Reading a nanobody interface through its mutations

The starting design is a nanobody modelled against the helices of a nucleotide pyrophosphohydrolase from Candidatus Thermoplasmatota.

Target: MRISEAQRLIREMYFQRDRARGLLGTYLWFIEEVGELAEAMREGEGMEEEFADVLAWLLSLANLVGVDVEGAFLSKYYDKAPGRS

Starting nanobody: QVQLVESGGGLVQPGGSLRLSCAASGFTVSKYVMAWFRQAPGKEREGVSWLGGRVGVTTYVDSVKDRFTISRHNANNTVYLQMNMLKPEDTAIYYCAATTKSFGFDEPEFYDYWGQGTQVTVSS

Backbone model:
Amino acid sequence: MRISEAQRLIREMYFQRDRARGLLGTYLWFIEEVGELAEAMREGEGMEEEFADVLAWLLSLANLVGVDVEGAFLSKYYDKAPGRS
Amino acid sequence: QVQLVESGGGLVQPGGSLRLSCAASGFTVSKYVMAWFRQAPGKEREGVSWLGGRVGVTTYVDSVKDRFTISRHNANNTVYLQMNMLKPEDTAIYYCAATTKSFGFDEPEFYDYWGQGTQVTVSS
């Protein structure tokens, strides 16, 4: 699955709820999830679910502000990837 | 064996206050998203307030903002809903619920554990 496809899936499932909650509220819950990931890493357990949830919140934020995450990532990092010339 | 037990509901006049309690056993409330939902007669169940487990982020449905406050006391593993300035439209059965899934937290389908509910009635 491409990042753009994941972002579209998250939009289809959650955009209306995220918009109703607003950008600040959605950002705060993203920070809550980052805290959950940090705890999972400290405990050595549950990291896979927390990484998925952090990504989902990030994509929700990107949808709220109209950023194409895959495009932004490629634009910033593609020419710097190892093995590229 | 997980249990959520609500208490503190009752009959109150408009403008009054109530404090709901949700005593949890079988898990630690600070590791879960804790939530209050309510269901009025003939209506679908709706979310009221949510509290994140780690950071403690709170969210409220617009109709209760500035009137309701969700909180928790980790020492007794209990979550509270302080309800002030109560209105007749707040009349409902209030349910405590818990989930480990913070993404999608406002969807009732994502909640693993539910209490039995406590009735809140606001009338003169």

Numbering runs sequentially along each chain, not by an antibody scheme. The nanobody's CDR2 loop lies along the target's acidic E32, E36 and E39, hydrogen-bonding to E32 through its backbone. All three CDRs touch the target's W29, and CDR3 also reaches Y14, W57, R17 and R21. Every structure and effect on binding here comes from computation, not experiment.

Trial 1. If the CDR2 mutations G52R and G53K were made together, would the nanobody lose grip? Prediction: yes, its grip would loosen. G52 grazes the target's W29 and E32, and the backbone of G53 bonds to E32. The variant cannot be placed reliably. Long side chains may crowd the loop, but neither mutation can be blamed alone.

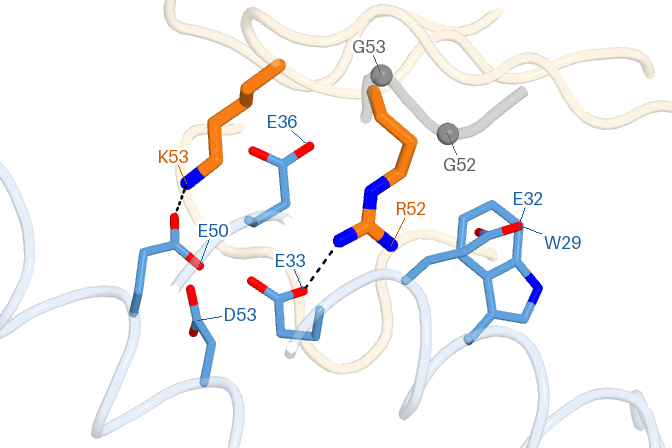
G52R and G53K near the target's W29, E32 and E36, with old side chains gray, new ones orange and target residues blue. Only one of the repeated predictions is pictured each time, with dashes for its possible hydrogen bonds; the discussion ignores those that don't recur across predictions.

Trial 2. Does V57S, in CDR2, leave binding intact? Prediction: no, it impairs binding. The valine rests against the target's L28, W29 and E32. No dependable pose emerges with serine, which is probably too small and polar to cover the leucine and tryptophan.

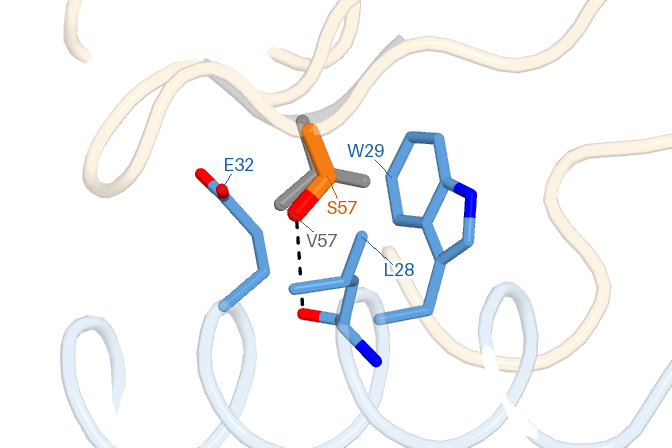
V57S beside the target's L28, W29 and E32.

Trial 3. Would the G52D variant bind better or worse than the running best? Prediction: far worse. Its pose is uncertain, but aspartate would put a negative charge where glycine skims the target's E32, so repulsion is plausible, as is crowding.

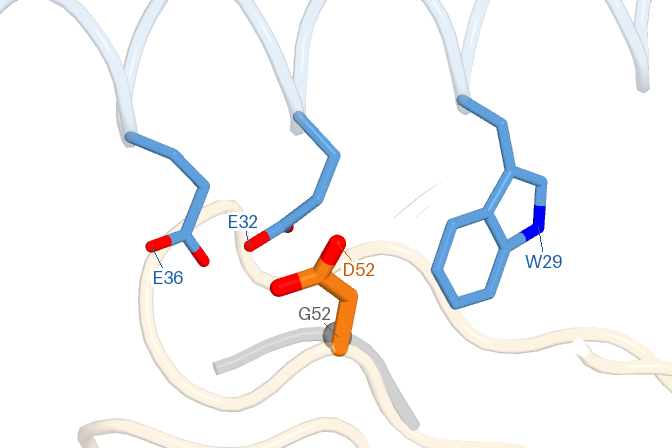
G52D, laid onto the earlier design's pose, near the target's W29, E32 and E36.

Trial 4. Is binding gained or reduced with E107Q in CDR3? Prediction: neither; it is about the same. The glutamate forms a salt bridge with the target's R17. Neutral glutamine still leans on R17 and hydrogen-bonds to it, suggesting the charge is dispensable. E107 stays.

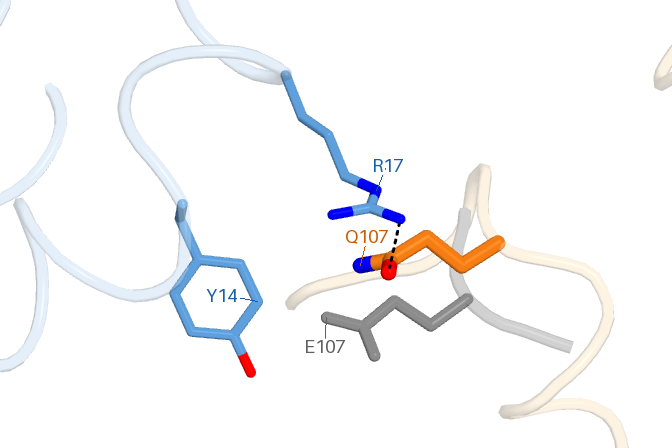
E107Q with the target's Y14 and R17.

Trial 5. What's the binding verdict on E107D? Prediction: indifferent, with no real change. The shorter aspartate loses the salt bridge and only brushes the target's R17. That contact apparently contributes little, and again E107 stays.

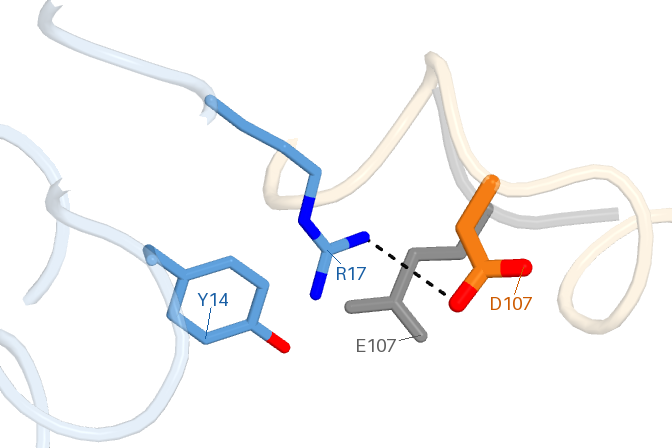
E107D with the target's Y14 and R17.

Trial 6. If G52I were made, would the nanobody lose grip? Prediction: yes, its grip would loosen greatly. The model finds no convincing placement. Isoleucine is uncharged, so its branched bulk probably overfills the space glycine leaves beside the target's W29 and E32.

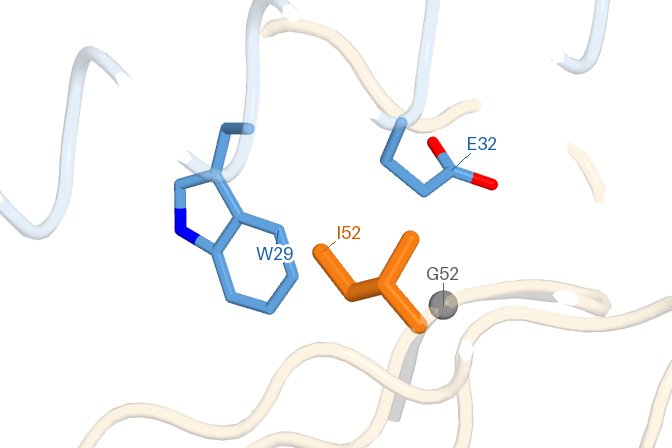
G52I next to the target's W29 and E32.

Trial 7. Do R54G and F105L together leave binding intact? Prediction: no, they impair it. In CDR2, R54 lies across the target's G35 and E36 and forms a salt bridge with E39. In CDR3, F105 nestles among the target's R21, W29 and W57. Both mutations remove contact surface, but the pose is unresolved and their effects cannot be separated.

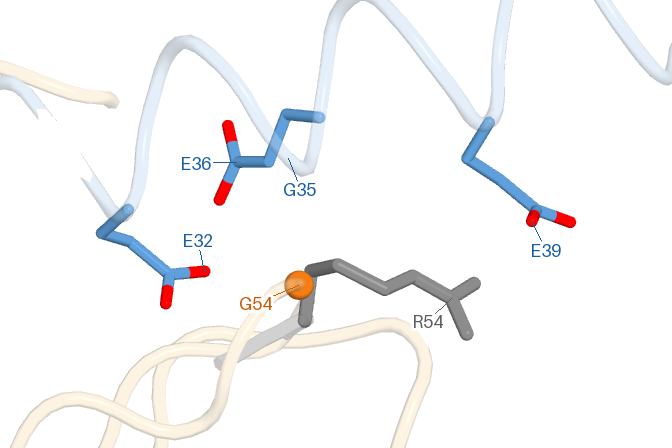
R54G by the target's E32, G35, E36 and E39.

Trial 8. Would a variant with G52S and F105Y bind better or worse than the running best? Prediction: better. Where glycine made only glancing contact, S52 sits against the target's W29 and E32 and hydrogen-bonds to E32. Y105 keeps the ring's contacts and adds a hydrogen bond to the target's R21.

Elsewhere, a salt bridge from the nanobody's K101 to the target's E49 appears and one from K31 to the target's E43 disappears, as do backbone bonds from G56 and V57 to E32. Either new hydroxyl could be helping, and both mutations are carried forward.

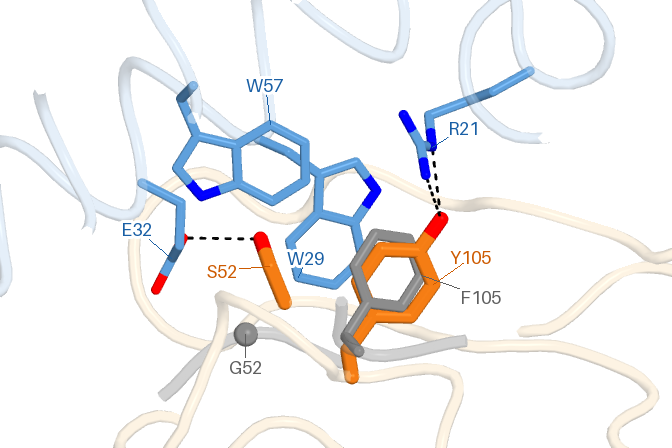
F105Y and G52S among the target's R21, W29, E32 and W57.

Trial 9. Is binding gained or reduced with Y105D? Prediction: sharply reduced. Aspartate might seem a partner for the target's R21, but it gives up the ring that meets W29 and W57. No trustworthy pose results, and the lost nonpolar surface is a likely cause.

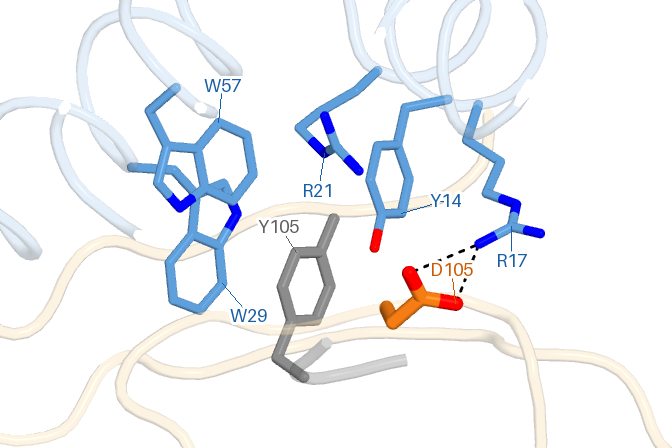
Y105D near the target's R21, W29 and W57.

Trial 10. What's the binding verdict on F103P in CDR3? Prediction: unfavorable, with much weaker binding. F103 fits among the target's Y14, D53, A56 and W57, while its backbone bonds to E33. The variant's placement is unclear, but proline lacks both the aromatic ring and a backbone NH, and may distort the loop.

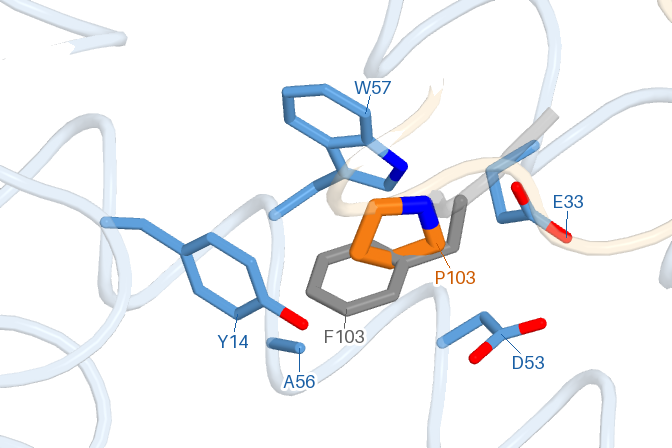
F103P amid the target's Y14, E33, D53, A56 and W57.

Trial 11. If F103P and Y105I were made together, would the nanobody lose grip? Prediction: yes, severely. Both rings that meet the target's W57 are gone, and no reliable pose is found. Since F103P alone is already very damaging, this says little about isoleucine at 105.

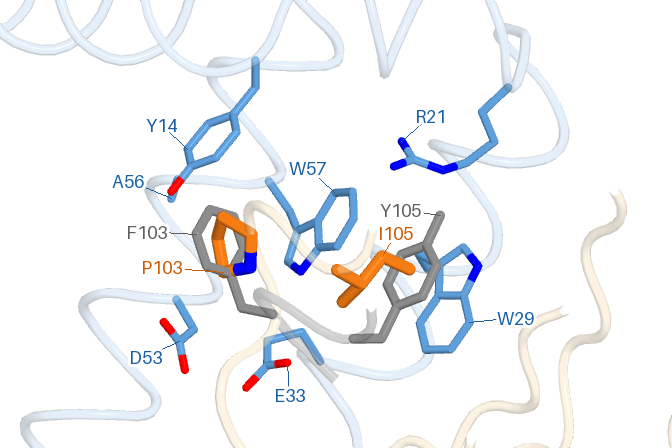
F103P and Y105I with the target's Y14, R21, W29 and W57.

Trial 12. Do V33T in CDR1 and T59N in CDR2 leave binding intact? Prediction: no, they impair it. T33 still touches the target's W29, and N59, like the threonine before it, contacts R21 and hydrogen-bonds to W29. Elsewhere the nanobody's W50 eases off W29, S102 loses a backbone bond to E36, and V55 gains contact with I31. These shifts do not clearly explain the decline.

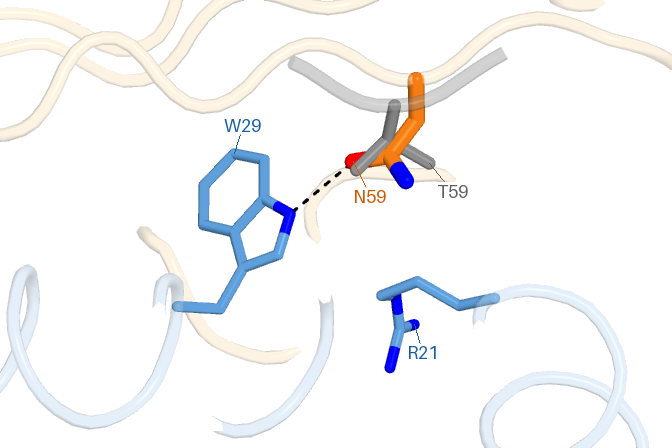
T59N beside the target's R21 and W29.

Trial 13. Would the R54L variant bind better or worse than the running best? Prediction: better. Leucine gives up the salt bridge to the target's E39, yet keeps the backbone bond to E32 and lies along E32, G35, E36 and E39. Covering this helix face seems to matter more than charge here, since glycine exposes the backbone and glutamates have nonpolar stems. R54L is kept, although the nanobody's T59 loses contact with R21 and S102 its backbone bond to E36.

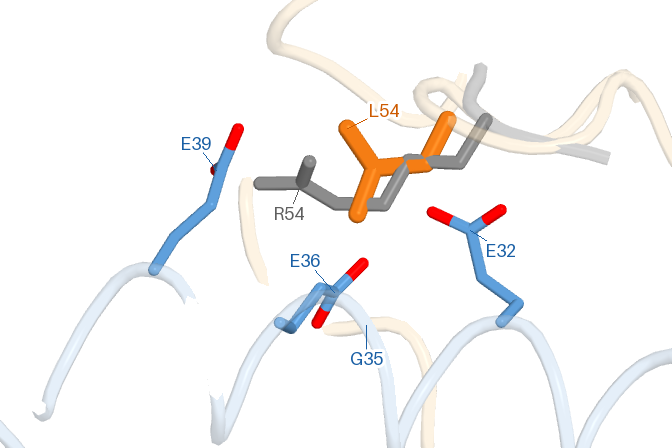
R54L along the target's E32, G35, E36 and E39.

Trial 14. Is binding gained or reduced with G53E and F103L together? Prediction: greatly reduced. Glutamate brings negative charge toward the target's acidic helix, where G53 bonds to E32, and leucine replaces the ring lying against Y14 and W57. With no credible pose, either or both could be responsible.

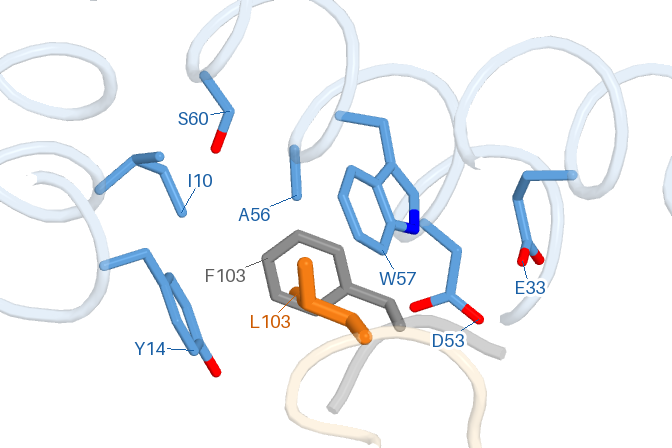
F103L among the target's Y14, D53, A56 and W57.

Trial 15. What's the binding verdict on G53R? Prediction: favorable, with stronger binding. Arginine keeps glycine's backbone bond to the target's E32 and adds salt bridges to E36 and E39. The nanobody's L54 slips off E39 and W50 off W29, but the charge pairing seems to outweigh this, and G53R is carried forward. In hindsight, G52R looks the likelier problem in trial 1, though lysine at 53 is never tested alone.

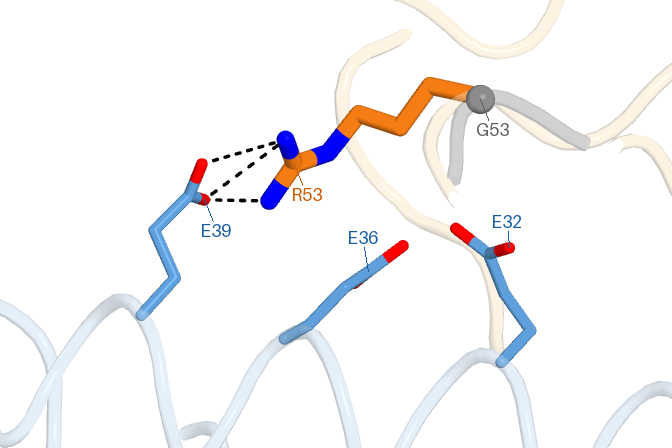
G53R facing the target's E32, E36 and E39.

Trial 16. If V33F and W50L were made together, would the nanobody lose grip? Prediction: yes, by a wide margin. V33 rests on the target's W29, which W50 now only skims. The variant has no well-defined pose. Phenylalanine may crowd W29, or leucine may remove support for the loops.

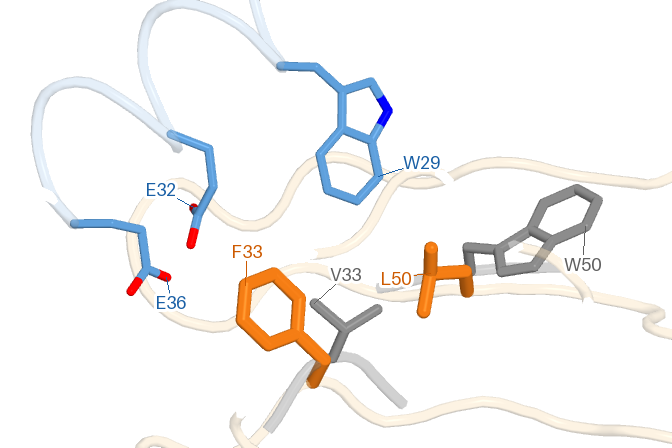
V33F and W50L near the target's W29, E32 and E36.

The best design overall comes from trial 15 and carries G52S, G53R, R54L and F105Y. It is predicted to bind far better than the start, with moderate confidence in the modelled interface.

Final nanobody: QVQLVESGGGLVQPGGSLRLSCAASGFTVSKYVMAWFRQAPGKEREGVSWLSRLVGVTTYVDSVKDRFTISRHNANNTVYLQMNMLKPEDTAIYYCAATTKSFGYDEPEFYDYWGQGTQVTVSS

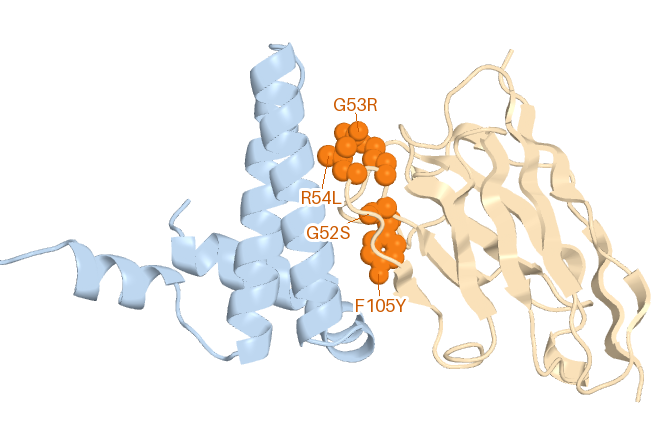
The final complex, with the target pale blue, the nanobody pale orange and side chains that differ from the start as orange spheres.

What does this target want from a binder? In CDR3, the predictions favor aromatic rings: phenylalanine at 103 against the target's Y14, A56 and W57, and tyrosine at 105 among R21, W29 and W57. Position 107 is more forgiving, accepting glutamate, glutamine or aspartate near the target's R17.

In CDR2, they favor backbone hydrogen bonds to the target's E32, a small residue such as serine at 52, arginine at 53 to pair with E36 and E39, leucine at 54 along the helix, and nonpolar valine at 57 over L28 and W29.

They disfavor bulk or negative charge at nanobody position 52, serine at 57, proline at 103 and aspartate at 105. Changing the neighbors of the target's W29 at nanobody positions 33, 50 and 59 also fares poorly, though those mutations are only tried in pairs.